The target is an HTH arsR-type domain-containing protein from bacteria.

Target sequence: MRDKIELFKVMSEPNRVRILMMLLQKPLCVCEITSILGLTTATVSNHLSYLRKEGFIEDEKEGKWINYRISQDIENTIVKNIIDSLPGWFSNEKEIKEDLAKVKSVDRYDIICSDKEDKKRN

Starting nanobody, numbered sequentially along its chain: QVQLVESGGGVVQAGGSLRLSCAASGSLSYNATWAWYRQAPGNVRRLVAAIDRLTLEENYEDSVRGRFTISRDNAENTVSLQMNSLKPEDTAIYYCNVNDEDVRKDESYDSWGQGTQVTVSS

The predicted pose of the binder on its target:
Amino acid sequence: MRDKIELFKVMSEPNRVRILMMLLQKPLCVCEITSILGLTTATVSNHLSYLRKEGFIEDEKEGKWINYRISQDIENTIVKNIIDSLPGWFSNEKEIKEDLAKVKSVDRYDIICSDKEDKKRN
Amino acid sequence: QVQLVESGGGVVQAGGSLRLSCAASGSLSYNATWAWYRQAPGNVRRLVAAIDRLTLEENYEDSVRGRFTISRDNAENTVSLQMNSLKPEDTAIYYCNVNDEDVRKDESYDSWGQGTQVTVSS
């Protein structure tokens, strides 16, 4: 029972919900996520590490970029059900609509990234 | 890559109702858009209704607004079209469509069902 409850704890932090909703739209690097959320890179990286550990997201390398995306081929039915339900639960929230609008216009090449973990200069 | 299977078509009297359903086999991104199109004899295929899987935004052709309702079920990978107050001019072949975008490859994939006949008699 406690292991399943731990998966729902993803939802206890609004910024993790915001990250998941943004990644449902498209893969993003840390610099893009940080730019939209207005949080520190360390805070965003901690959220991403937690989400990856619990099986919600994956990272992939694209050139010098590390992209994060919603996990593919999810076997854990609780993780899958949470991800499938997020649009119905949150898509009408004002903050989420604002985030998704920013995701549409974000360009990694227009962002000045100062964090060494997210060195995406091309 | 996805197959679409439509159901629910048939013959109905004017003023009646029908519910079309469409199921996708395979995975759809959350950036995908479900749609219903229709094609009357001698006419081009035209959009009837669409729903975005992520934002849940709905769009309707003016002639069906208020009479038709599009809905989706992410867990069942289905889209439905509830058609009320049917008129003879609604007679057409109705096609299920999904546009699924692979943002990593900057490609999009249209999938179409084979169509289901809806006939509204006066």

All structures and binding effects described here are computed predictions, and none has been measured.

## Mutant 1

What do V103L and Y109R, both in the binder's CDR3, do?

The modelled interaction gets stronger, and this mutant becomes the template for further substitutions. Val103 touches target Lys26, while the longer leucine also reaches Gln25. That added packing may explain the gain, since position 109 has no steady target contact either way, but neither substitution is tested alone.

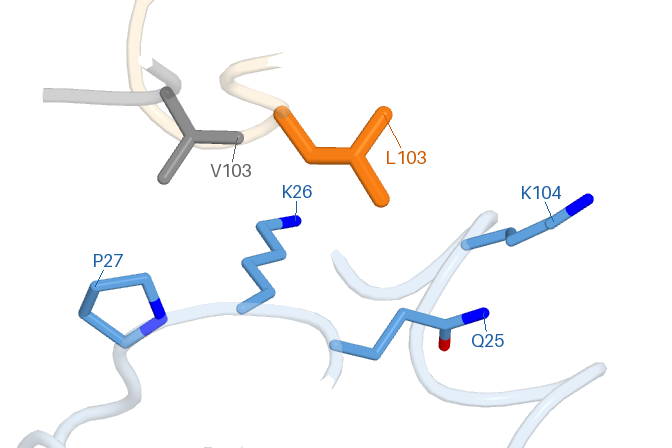
V103L near target Gln25, Lys26 and Pro27, with the old side chain gray, the new one orange and target residues blue. Dashes in these pictures mark polar contacts in a single prediction; the text follows the consensus of the predictions, so the two can differ.

## Mutant 2

How does the template respond to N31L in CDR1 and R104Y in CDR3?

It is predicted to bind far worse. In the template, Asn31 rests against target Gln25, while Arg104 forms a salt bridge with target Glu32 and a hydrogen bond to the Pro27 backbone. Tyrosine cannot supply that charge, a plausible cost, though the mutant cannot be placed reliably.

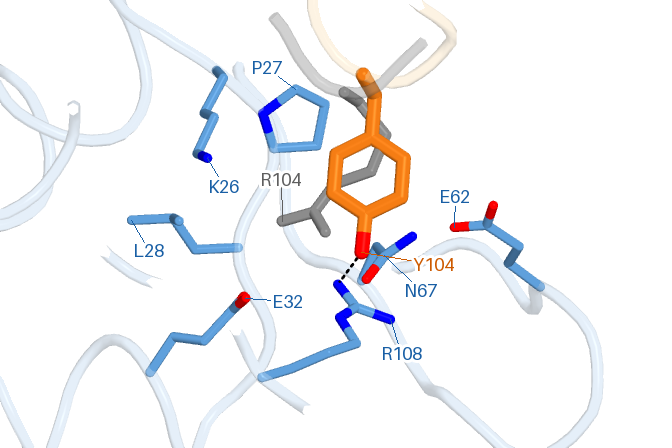
R104Y near target Lys26, Pro27, Glu32 and Arg108.

## Mutant 3

What follows from N31D in CDR1 with S108T in CDR3?

A far weaker binder is expected, with no dependable binding arrangement. Aspartate puts a charge where neutral Asn31 meets target Gln25. Binder Ser108 has no steady target contact, making N31D the likelier cause.

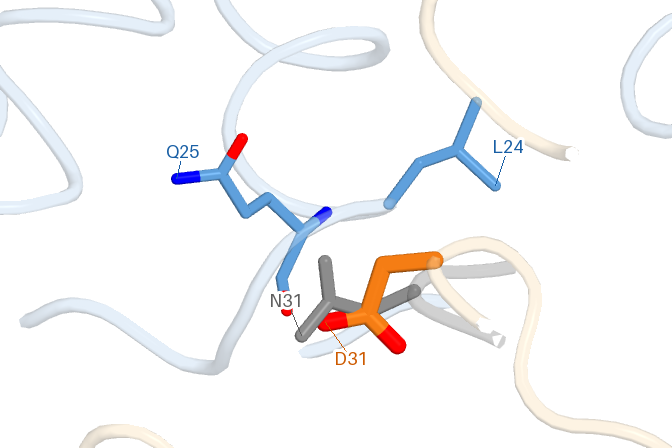
N31D beside target Leu24 and Gln25.

## Mutant 4

Do L54Y and T55H, neighbours in CDR2, help or hurt?

The modelled interaction gets much weaker. The template's Leu54 nestles against target Leu24, Gln25 and Leu100, and its Thr55 has a backbone hydrogen bond with target Ser91. Two bulky rings may crowd this patch, though the mutant's placement is uncertain.

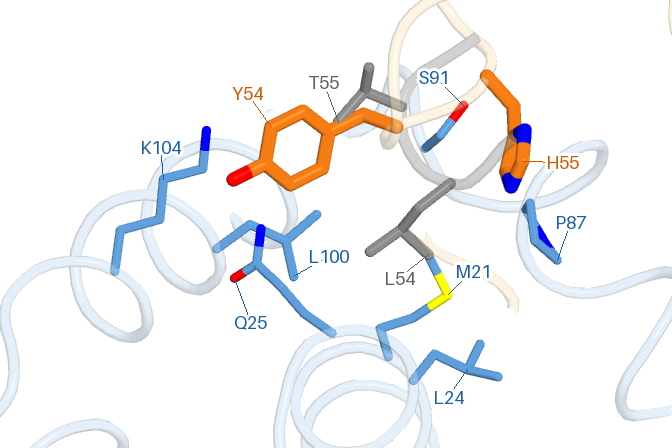
L54Y and T55H overlaid on the template's pose, near target Leu24, Gln25, Ser91 and Leu100.

## Mutant 5

What happens with N31T in CDR1 and R53Y in CDR2?

This mutant is predicted to bind far worse and finds no convincing position. Binder Asn31 normally meets target Gln25, while Arg53 only grazes target Pro87. Branched threonine or aromatic tyrosine might disturb these loops, but their effects cannot be separated.

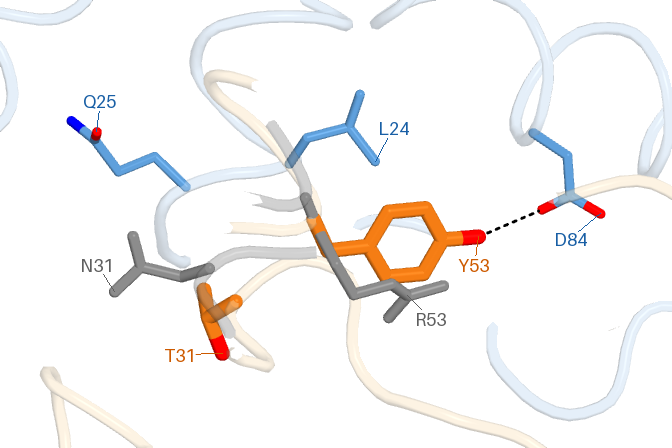
N31T and R53Y with target Leu24, Gln25 and Asp84.

## Mutant 6

How does the binder fare with L54R in CDR2 and L103F in CDR3?

Predicted binding is much weaker. Arginine brings a charge to the largely nonpolar patch around target Leu24 and Leu100, and phenylalanine may fit target Gln25 and Lys26 less well than leucine. Without a reliable structure, both explanations are tentative.

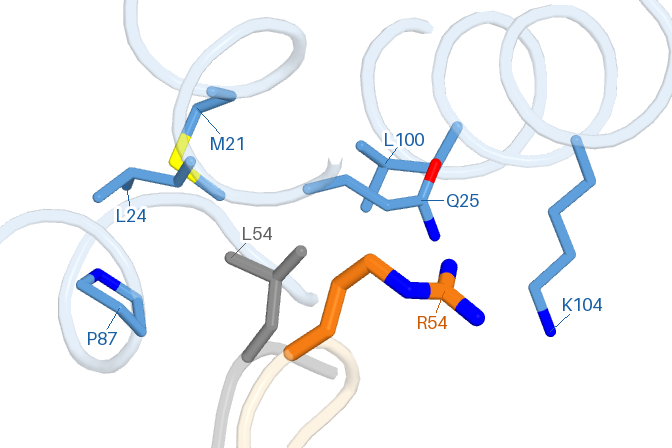
L54R overlaid on the template's pose, near target Leu24, Gln25 and Leu100.

## Mutant 7

What if N31D is paired with N99R in CDR3?

The result is expected to be a far weaker binder. Asp31 still touches target Gln25, and binder position 99 has no lasting target contact before or after, so the contacts do not explain the loss.

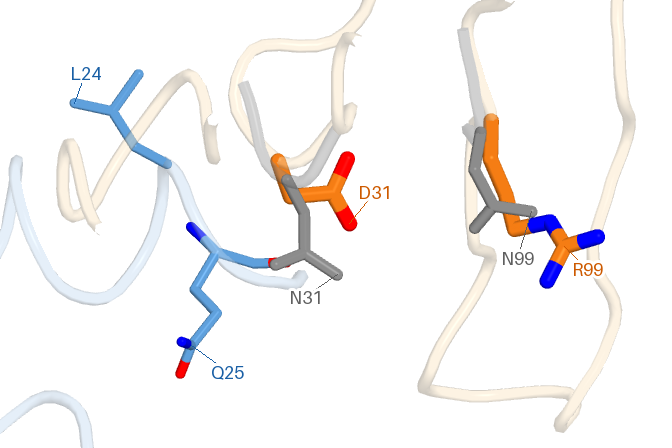
N31D and N99R with target Leu24 and Gln25.

## Mutant 8

Which way do Y30N in CDR1 and L54T in CDR2 move the interaction?

In the model it gets far weaker, and the binder's position becomes uncertain. The template's Tyr30 lies against target Leu24, Ile83 and Asp84 and hydrogen-bonds to Asp84, while its Leu54 also covers Leu24. Smaller, polar replacements probably give up much of this hydrophobic packing.

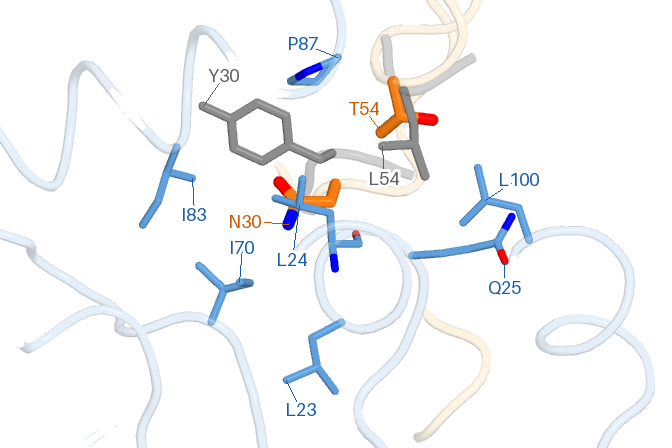
Y30N and L54T overlaid on the template's pose, near target Leu24, Ile83 and Leu100.

## Mutant 9

What is the effect of R53V in CDR2 with L103W in CDR3?

The mutant is predicted to bind much worse, with no trustworthy placement. Tryptophan may be too large where Leu103 meets target Gln25 and Lys26. Binder Arg53 merely brushes target Pro87, but valine could alter the loop's shape.

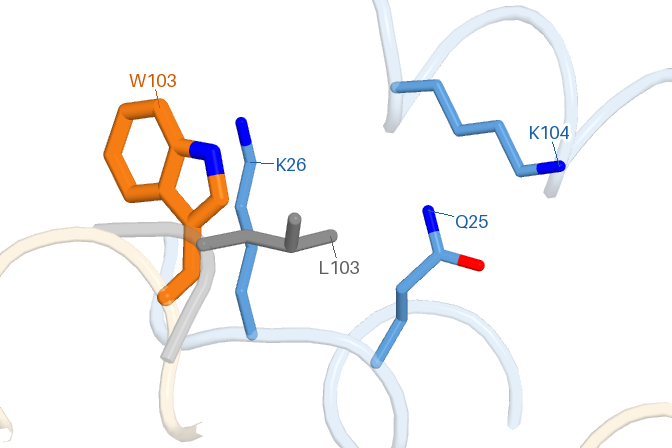
L103W near target Gln25, Lys26 and Lys104.

## Mutant 10

What comes of L28I in CDR1 and D52N in CDR2?

A stronger binder is expected, and it becomes the template, retaining V103L and Y109R. Neither position steadily touches the target before or after. Elsewhere, binder Leu54 gains a backbone hydrogen bond with target Ser91, Leu56 settles against that serine, and Arg104 reaches target Glu62. The benefit may therefore be indirect, through the way the loops sit.

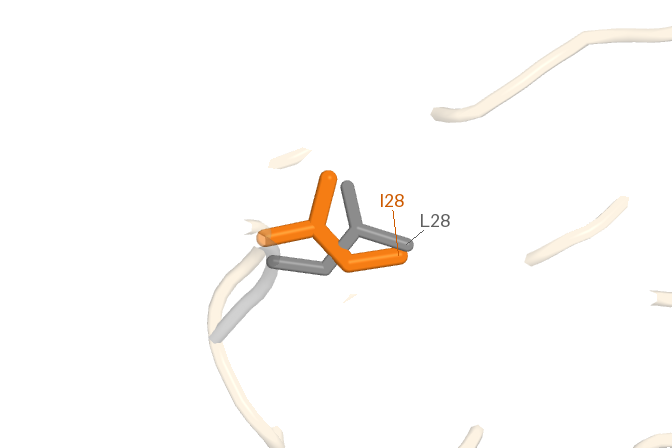
L28I, with no target residue close enough to be drawn.

## Mutant 11

How do Y30K in CDR1 and R104N in CDR3 affect this template?

The modelled interaction gets far weaker, leaving no reliable arrangement. Lysine lacks the ring that covers target Leu24 and Ile83, and short, neutral asparagine cannot replace the salt bridge to target Glu32. Either loss could be responsible.

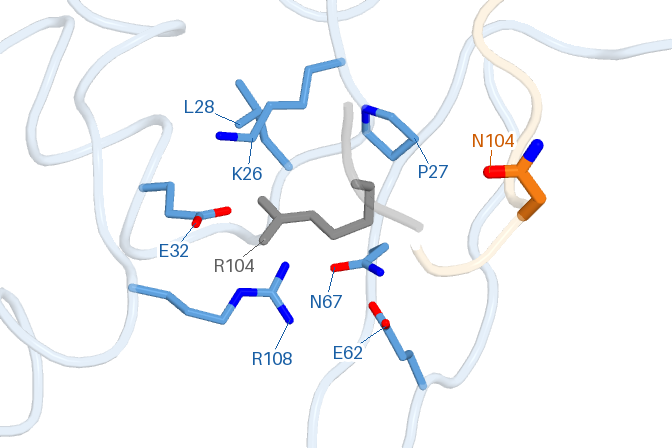
R104N overlaid on the template's pose, near target Pro27, Glu32 and Glu62.

## Mutant 12

Does the binder gain or lose from L56V in CDR2 and D100Q in CDR3?

It is predicted to bind worse. Leu56 spans target Pro87 and Ser91, whereas the shorter valine reaches only Pro87, and binder framework residue Asn74 loses its packing against target Asp84. Binder position 100 has no steady target contact either way, so reduced packing is a plausible cause.

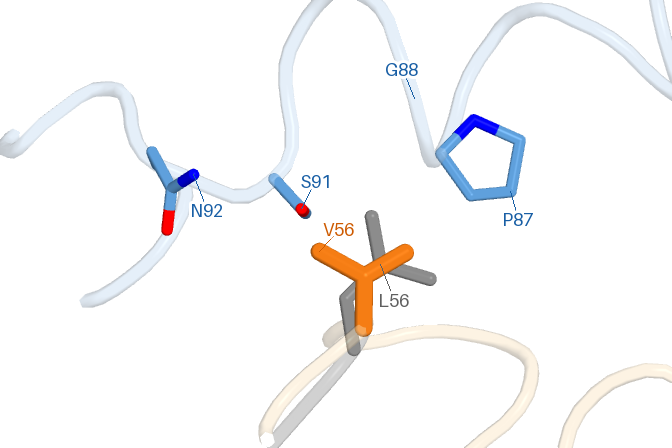
L56V near target Pro87, Gly88 and Ser91.

## Mutant 13

What do N31D and S108T do now that the template carries Ile28 and Asn52?

Again, a far weaker binder is expected. Asp31 keeps the contact with target Gln25, and Thr108, like the serine, makes no steady one, so the contacts leave the drop unexplained. Every mutant carrying N31D fares poorly, suggesting that the charge is unwelcome, though it is never tested alone.

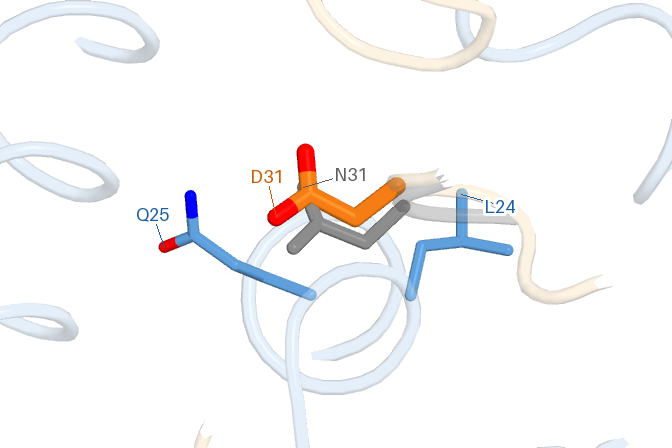
N31D next to target Leu24 and Gln25.

## Mutant 14

How does Y30I in CDR1 perform alongside R53V in CDR2?

The pair is predicted to bind far worse and cannot be positioned with confidence. Isoleucine is hydrophobic but has neither tyrosine's ring for target Leu24 and Ile83 nor its hydroxyl for Asp84. Replacing binder Arg53, which skims target Pro87, may also contribute.

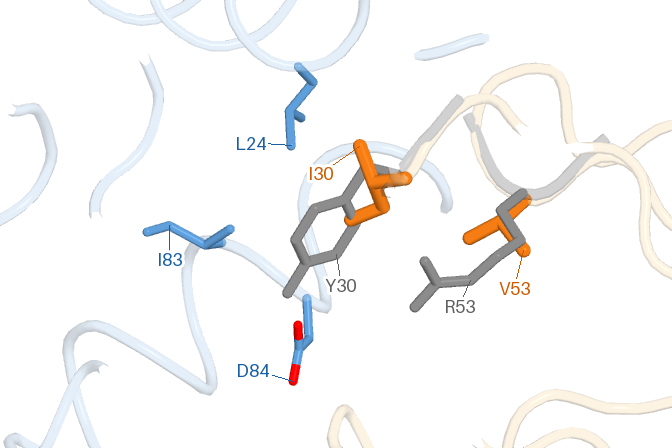
Y30I and R53V with target Leu24, Ile83 and Asp84.

## Mutant 15

What results from Y30N in CDR1 together with R104V in CDR3?

The modelled interaction gets much weaker, and its geometry is uncertain. Asparagine probably cannot span target Leu24, Ile83 and Asp84 as tyrosine does, and valine lacks arginine's charge for target Glu32 and its reach toward Glu62.

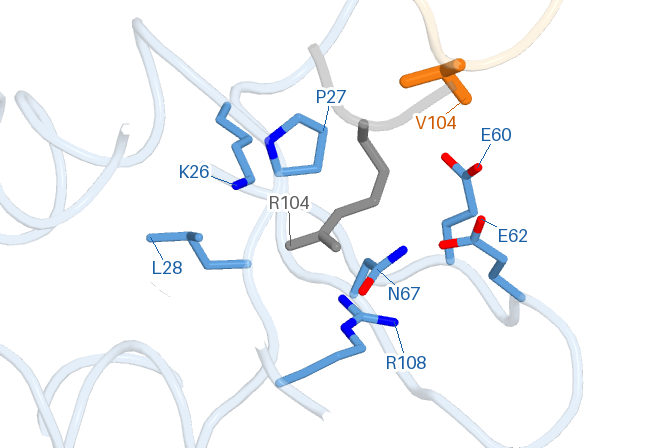
R104V overlaid on the template's pose, near target Lys26, Pro27, Glu62 and Arg108.

## What the target wants

The best design is mutant 10, carrying L28I, D52N, V103L and Y109R. It is predicted to bind far better than the starting nanobody, with moderate confidence in the modelled interface.

Final sequence: QVQLVESGGGVVQAGGSLRLSCAASGSISYNATWAWYRQAPGNVRRLVAAINRLTLEENYEDSVRGRFTISRDNAENTVSLQMNSLKPEDTAIYYCNVNDEDLRKDESRDSWGQGTQVTVSS

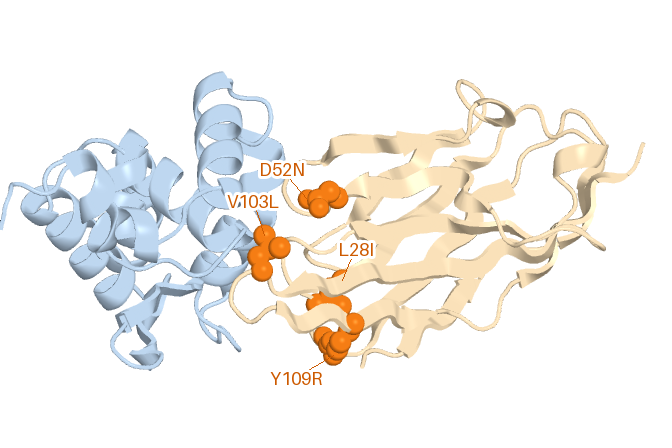
The final complex, with the target pale blue, the binder pale orange and side chains that differ from the start as orange spheres.

The predictions favor a hydrogen-bonding aromatic ring at binder position 30, facing target Leu24, Ile83 and Asp84, and a neutral asparagine at 31, facing target Gln25. They favor leucine at binder 54 for target Leu24, Gln25 and Leu100, at 56 for Pro87 and Ser91, and at 103 for Gln25 and Lys26. Binder position 104 appears to need a long, positive side chain for target Glu32, despite like charges on nearby target Lys26 and Arg108. Framework Asn74 adds a hydrogen bond to the target's Asp84 backbone.

Because substitutions come in pairs, each preference is an inference. On that basis, the predictions favor keeping Ile28 and Asn52 together and avoiding charge or rings at 54, aromatic bulk at 103, a shorter side chain at 56, and the replacements tried for Tyr30, Asn31, Arg53 and Arg104.